# Mutations of a nanobody against a bacterial abasic site processing protein

Target, abasic site processing protein: MCGRYASSKGADELIEYFEATLEAPSAVSPAASPAASSPNLAPSWNVAPTAQIYAILDPARLLTTARWGLVPSWAKSLDFAAKTINARVETVADKPSFRSAFKSRRAIIPADGYYEWYTASGPVSRKQPFYICARDRSPLAMAGLYEWWVPSDGGAPVLTATVLTRDATPQIAEIHDRMPLMLPRAAWSEWLGGKLSSVGELLSISETLQELDAYPVSSAVNSSRENRSSLIDPVPLELEQVLW

Starting nanobody, numbered sequentially like the target: QVQLVESGGGLVQAGDSLRLSCAASGRSSLILTMAWFRQAPGKEREFVAAITFVNGSTYYADSVRGRFTISKDNAKNTVNLRMNSLKSEDTAIYYCAAALSLNLNGVFSEEAYAYWGQGTQVTVSS

Folding the sequences together gives this model.
Amino acid sequence: MCGRYASSKGADELIEYFEATLEAPSAVSPAASPAASSPNLAPSWNVAPTAQIYAILDPARLLTTARWGLVPSWAKSLDFAAKTINARVETVADKPSFRSAFKSRRAIIPADGYYEWYTASGPVSRKQPFYICARDRSPLAMAGLYEWWVPSDGGAPVLTATVLTRDATPQIAEIHDRMPLMLPRAAWSEWLGGKLSSVGELLSISETLQELDAYPVSSAVNSSRENRSSLIDPVPLELEQVLW
Amino acid sequence: QVQLVESGGGLVQAGDSLRLSCAASGRSSLILTMAWFRQAPGKEREFVAAITFVNGSTYYADSVRGRFTISKDNAKNTVNLRMNSLKSEDTAIYYCAAALSLNLNGVFSEEAYAYWGQGTQVTVSS
């Protein structure tokens, strides 16, 4: 499960990199536009489920924010989100929680990089967090889905999102068996526009990505309360002796 | 940074074996991947073998698979390349390289490695 990432870049940088906007054409909002909420989230090197996250959606590549954990429009409460942090690309078109969003409510979820926990083979149960990012440190474009959820008690609509995952590529599989489905720039418009629906297509496109680096980081990231830029600093691999 | 020093090169006859070593010093505790590349006269430098430090995974160029073995000496911050059944085509300068990250798309690429040794000559006579 891909459940932690870093998002320290502000809206201005994300708008420039993703060629995004702050205003959608009218008539796309499902109920009423939320009060003019700022898309500027505080920098975080430890974004966790339920947090507000950036999302980029069509039309117009709108940069907005969503709650992490997709809640289908038919769900009774936000508690559903605990099951929908990720959507597996291999089954997303068929899962009741995701199939409607997969047809027509696509998103790009930007990230500085993400974390995964390596579990060493053998009797030791320690986990080593790794940080995974673009070699050139440019933002990652994770494929996502979104859904508006309207509380039955008359509360304001909540925009919710999930991150798509895939089977890890061979080198990432050394760390963890799943990874976010990453989108190259050439695929952003087609993805957001509702194209790219076959699993084979999506997997093939994600394999032409920018080079990724992965390195061990401090276990301080394990606590979701920690938020500091040093969380992405490399540390020596502490499990080395038992792996050989 | 990281300093890499190769040793073990020399002149051998076809069919012989040879062992190269690469010693890492400086900020070497952050190294996650080490590799061997080689450059024959008049040719571009090419990948030979790599080892990752996370789980000991090894990678080989097709031309050396089955003949060369890369390994890490856990007691000494060194990586070795044992070269068996040497051929004249293996004549080259052999370079040790290191990366402080897992390069997840390209252990085979020179661009994956930030640190390089000065090289050691291997000459295989017929």

All structures and binding outcomes here come from computation rather than experiment.

## Round 1: L102H and Y113E

The predicted effect of L to H at position 102 and Y to E at position 113, both in CDR3, is much weaker binding. In the template, initially the starting nanobody, L102 rests against target I175 and forms a backbone hydrogen bond with target A214, while Y113 only grazes target R135. The variant cannot be placed reliably on the target. A polar histidine may suit the hydrophobic site poorly, but the two effects cannot be separated.

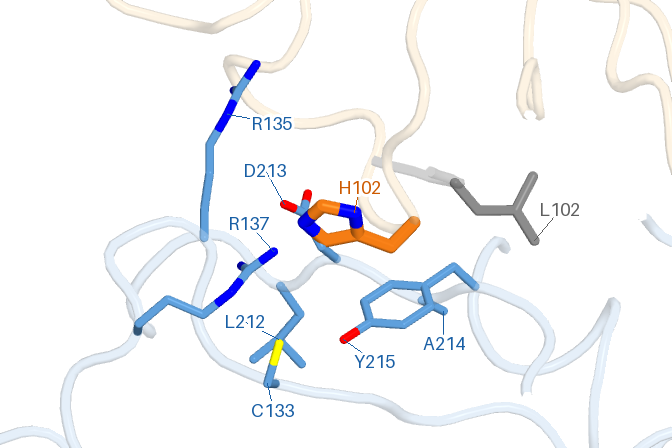
L102H overlaid on the template's pose near target D213, A214 and Y215, with the old side chain gray, the new one orange and target residues blue. In every panel, a dashed line is a polar contact in that particular model; the text counts only contacts that most of the models share.

## Round 2: N103V

N to V at position 103 is flagged as neutral for predicted affinity. Both CDR3 side chains only skim target R135, Q171, L212 and D213, suggesting a tolerant position. Small gains and losses appear elsewhere, and the template stays.

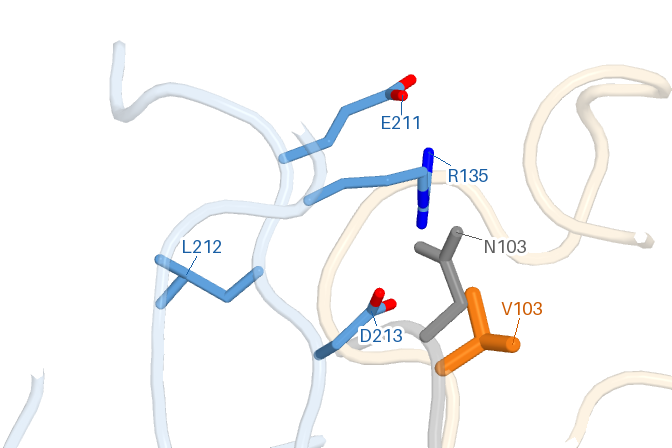
N103V near target R135, E211, L212 and D213.

## Round 3: S29T

With S to T at position 29, predicted affinity stays about where it was. Either CDR1 residue lies against target P236, so the extra methyl group seems to add little. S29 is retained.

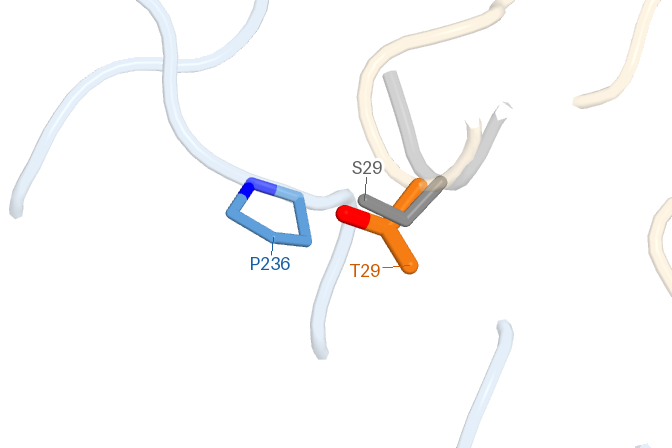
S29T beside target P236.

## Round 4: N103R

For N to R at position 103, the short version is no expected change. Arginine replaces glancing contacts with a salt bridge to target D213, but also approaches the positive target R135. Attraction and repulsion may cancel, and N103 remains.

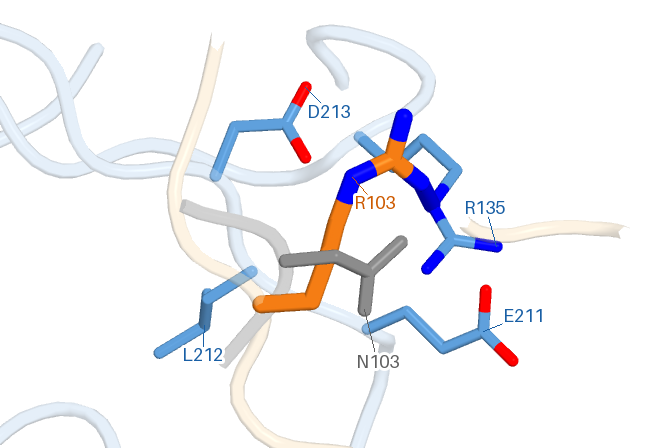
N103R with target R135 and D213.

## Round 5: F53I

The predicted effect of F to I at position 53 is weaker binding. The CDR2 phenylalanine lies against target W244, whereas isoleucine only brushes target L237. The ring may matter for that contact or for the shape of the loop, and it is kept.

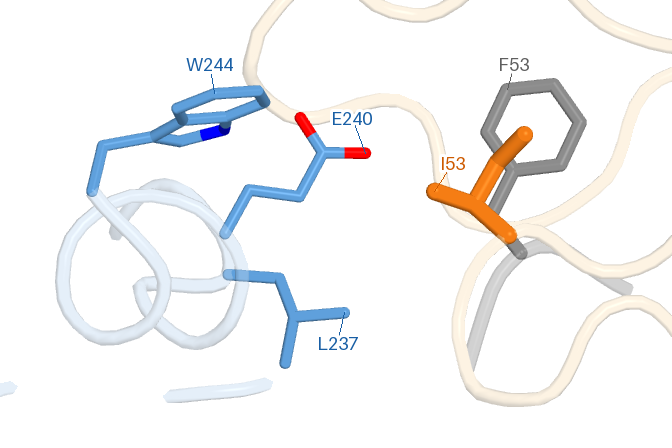
F53I near target L237, E240 and W244.

## Round 6: G56E

G to E at position 56 leaves computed affinity about the same. The CDR2 glycine is at the fringe of target W244, and glutamate finds no lasting partner, presumably facing solvent. The template is unchanged.

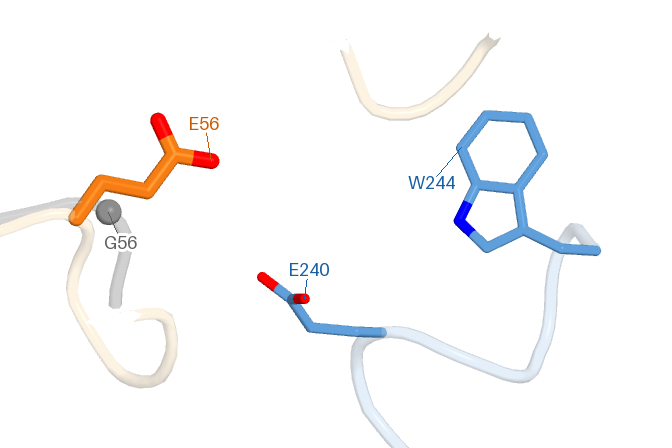
G56E near target E240 and W244.

## Round 7: V54L

With V to L at position 54, predicted affinity rises. Valine in CDR2 contacts target Y118 and F130; leucine keeps both and extends to target E174 and L237. Neighboring binder N55 gains hydrogen bonds to target Y118 and the E174 backbone. The longer hydrophobic side chain appears to fill this aromatic site better, and the variant becomes the template.

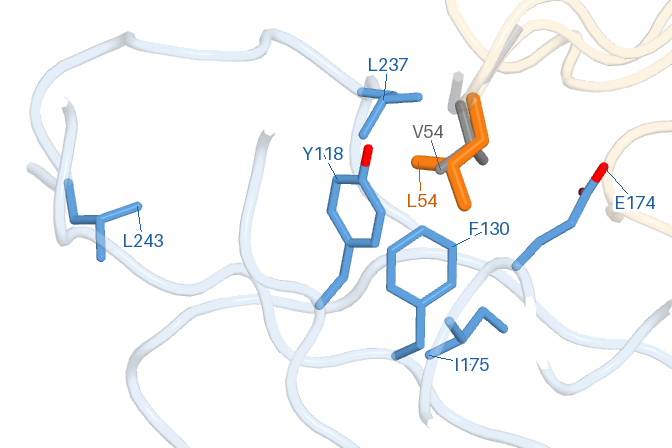
V54L among target Y118, F130, E174 and L237.

## Round 8: F53S and L54I

In short, F to S at position 53 with L to I at position 54 is predicted to worsen binding. F53 only grazes target L237 in this template, and serine gains contact with target W244. Isoleucine, branched close to the backbone like valine, keeps target Y118 and F130 but not E174 or L237. Binder N55 and S57 also lose hydrogen bonds to target E174. Either mutation could be responsible, and neither is kept.

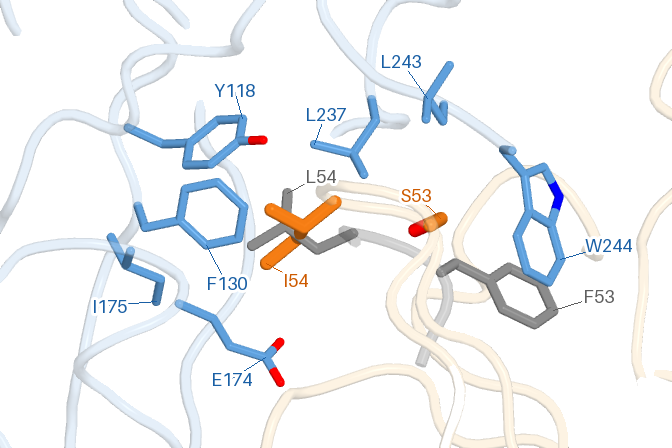
L54I and F53S near target Y118, F130, E174 and W244.

## Round 9: L100M and Y113R

L to M at position 100 with Y to R at position 113 is expected to weaken binding. In CDR3, leucine and methionine both merely skim target Y215, and neither residue at 113 holds a contact. The cost may be indirect, since binder L104 loses target I172 and its backbone hydrogen bond to target L212, although other bonds form nearby. The pair is dropped.

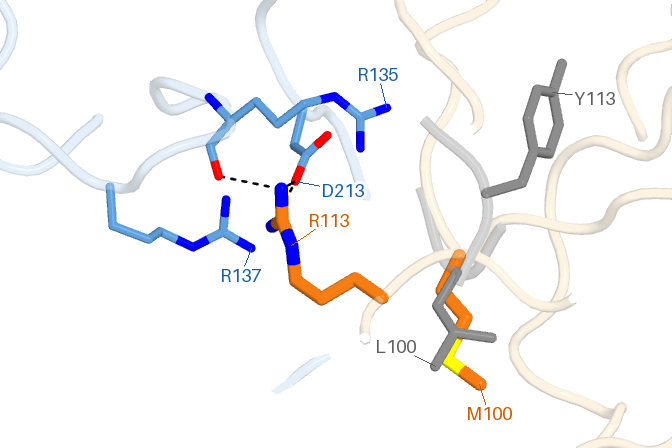
L100M and Y113R near target R135, R137 and D213.

## Round 10: L32I and L54G

L to I at position 32 with L to G at position 54 is flagged for a large predicted affinity loss. L32 in CDR1 spans target Y215, P216 and L237, of which isoleucine keeps only P216. Glycine has no side chain to fill the site at target Y118 and F130. Both mutations remove hydrophobic contact, so both may contribute, and the template stands.

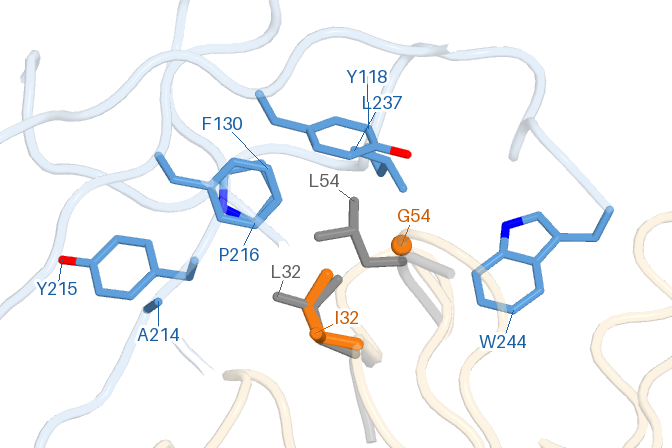
L54G and L32I near target Y118, F130, Y215, P216 and L237.

## Round 11: S109K

With S to K at position 109, predicted affinity rises. The CDR3 serine scarcely reaches target E211, whereas the long, positive lysine lies against it and forms a salt bridge. No other contact changes, so this pairing probably explains the gain. K109 joins L54 in the template.

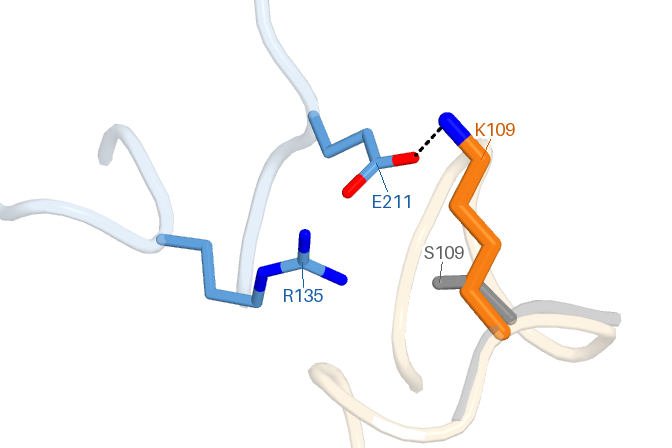
S109K with target E211 and R135.

## Round 12: T52Y

The short version for T to Y at position 52 is much worse predicted binding. Tyrosine in CDR2 presses against target E174, which threonine only brushes, but the binder shifts. Binder N55 loses its hydrogen bond to target Y118, and binder L102 leaves target F130. The ring seems too bulky here, and T52 stays.

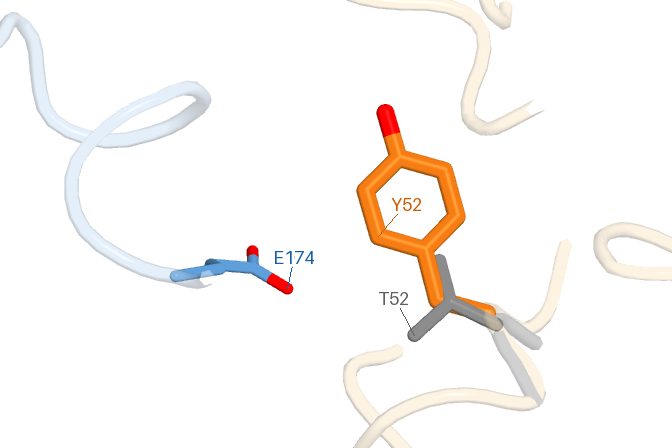
T52Y beside target E174.

## Round 13: L30A

The expected effect of L to A at position 30 is much weaker binding. The CDR1 leucine covers target P234, V235 and P236. Alanine holds none of them, and binder S29 also loses target P236. This nonpolar stretch appears to need a sizable side chain, so the mutation is dropped.

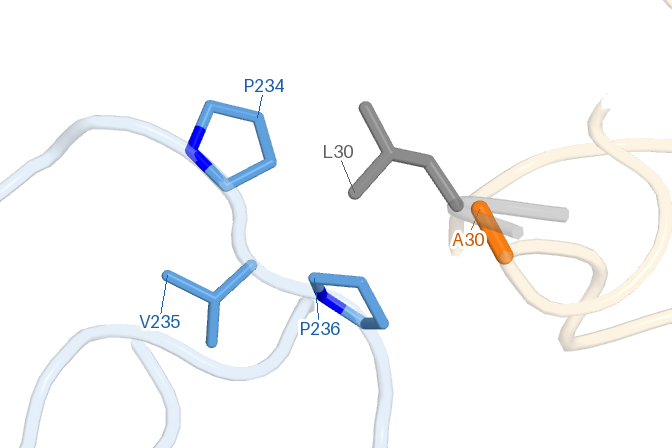
L30A beside target P234, V235 and P236.

## Round 14: L32F

L to F at position 32 is flagged for a large predicted drop in affinity. Phenylalanine keeps target P216 but trades Y215 and L237 for F130, while binder L102 loses target F130 and I175. The ring may crowd CDR3 away from its site. Hydrophobicity alone seems insufficient at this position, and L32 is retained.

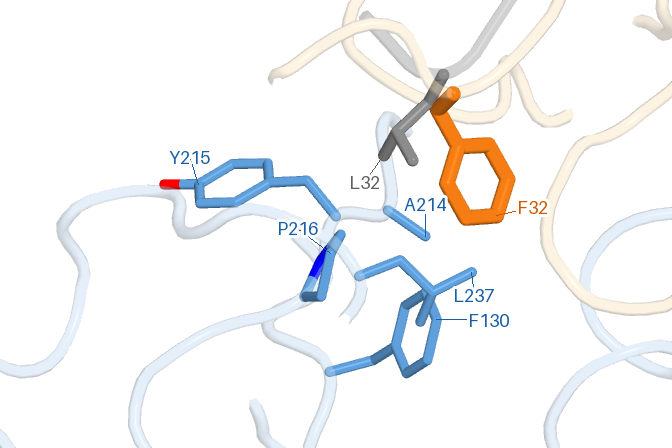
L32F among target F130, Y215, P216 and L237.

## Round 15: L30Y and N55R

With L to Y at position 30 and N to R at position 55, predicted affinity rises. Tyrosine covers target P234, V235 and P236, as leucine did. Arginine gives up asparagine's hydrogen bond to target Y118, instead lying along Y118 and E174 and hydrogen bonding with E174 through backbone atoms. Binder S101 and N105 gain hydrogen bonds to target A214 and Q171, respectively. Neither mutation is tested alone, so the gain belongs to the pair, and both enter the template.

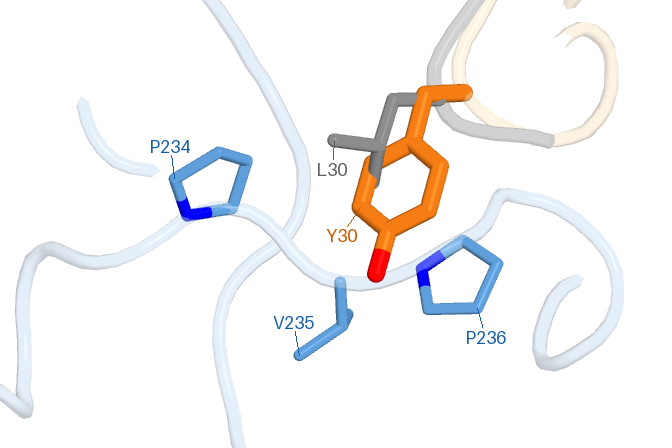
L30Y beside target P234, V235 and P236.

## Round 16: S57H

For S to H at position 57, the short version is worse modelled binding. Histidine in CDR2 makes fuller contact with target E174 than serine does, yet binder S101 and N105 lose hydrogen bonds to the target backbone at A214 and Q210. The added bulk may unsettle CDR3 from a distance. S57 stays.

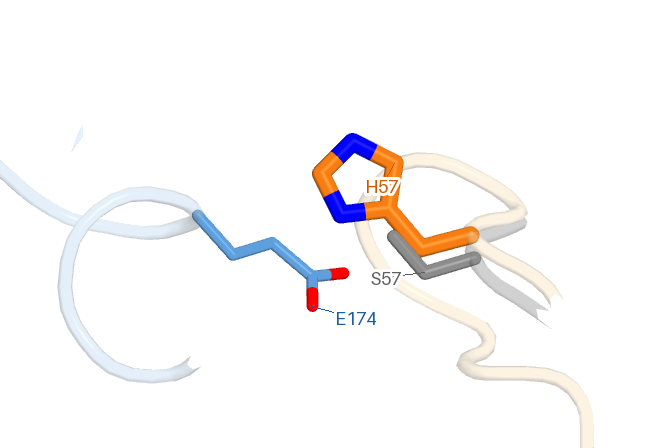
S57H beside target E174.

## Round 17: S101G

The predicted effect of S to G at position 101 is much weaker binding. The CDR3 serine hydrogen bonds to target D213 and the A214 backbone; glycine only grazes them, and binder N105 loses its bond to target Q210. Losing the hydroxyl and loosening the loop are both plausible causes. S101 is kept.

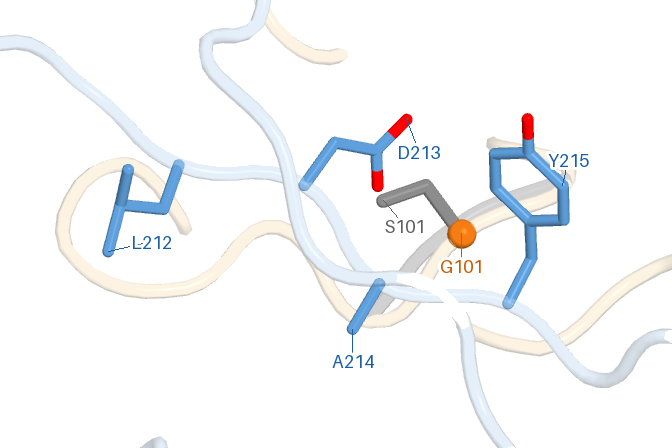
S101G near target L212, D213, A214 and Y215.

## Final design

The best design is the round 15 template, carrying L30Y, V54L, N55R and S109K. It is predicted to bind far better than the starting nanobody, and its interface is modelled with confidence.

Final sequence: QVQLVESGGGLVQAGDSLRLSCAASGRSSYILTMAWFRQAPGKEREFVAAITFLRGSTYYADSVRGRFTISKDNAKNTVNLRMNSLKSEDTAIYYCAAALSLNLNGVFKEEAYAYWGQGTQVTVSS

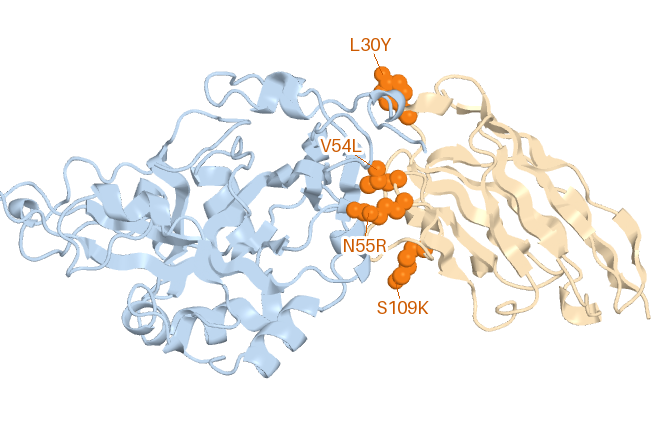
The final complex, with the target pale blue, the binder pale orange and side chains that differ from the start as orange spheres.

## What the target favors

The predictions favor a CDR3 held along the target strand from L212 to A214. Binder L102 and L104 supply backbone hydrogen bonds and hydrophobic contact with target I175 and I172, while the small, polar S101 bonds to target D213. A long, positive side chain at binder position 109 suits target E211.

In CDR1, they favor a large side chain, leucine or tyrosine, at position 30 over target P234 to P236, and leucine at 32 against target Y215, P216 and L237. In CDR2, they favor keeping F53, with leucine at 54 against target Y118 and F130. Arginine at 55 fits beside target Y118 and E174, although its predicted benefit is seen only together with Y30.

The predictions disfavor trimming binder positions 30 and 101, and placing rings at 32, 52 or 57, where a new local contact comes with losses elsewhere. Binder positions 29, 56 and 103 tolerate the mutations tried but show no predicted gain.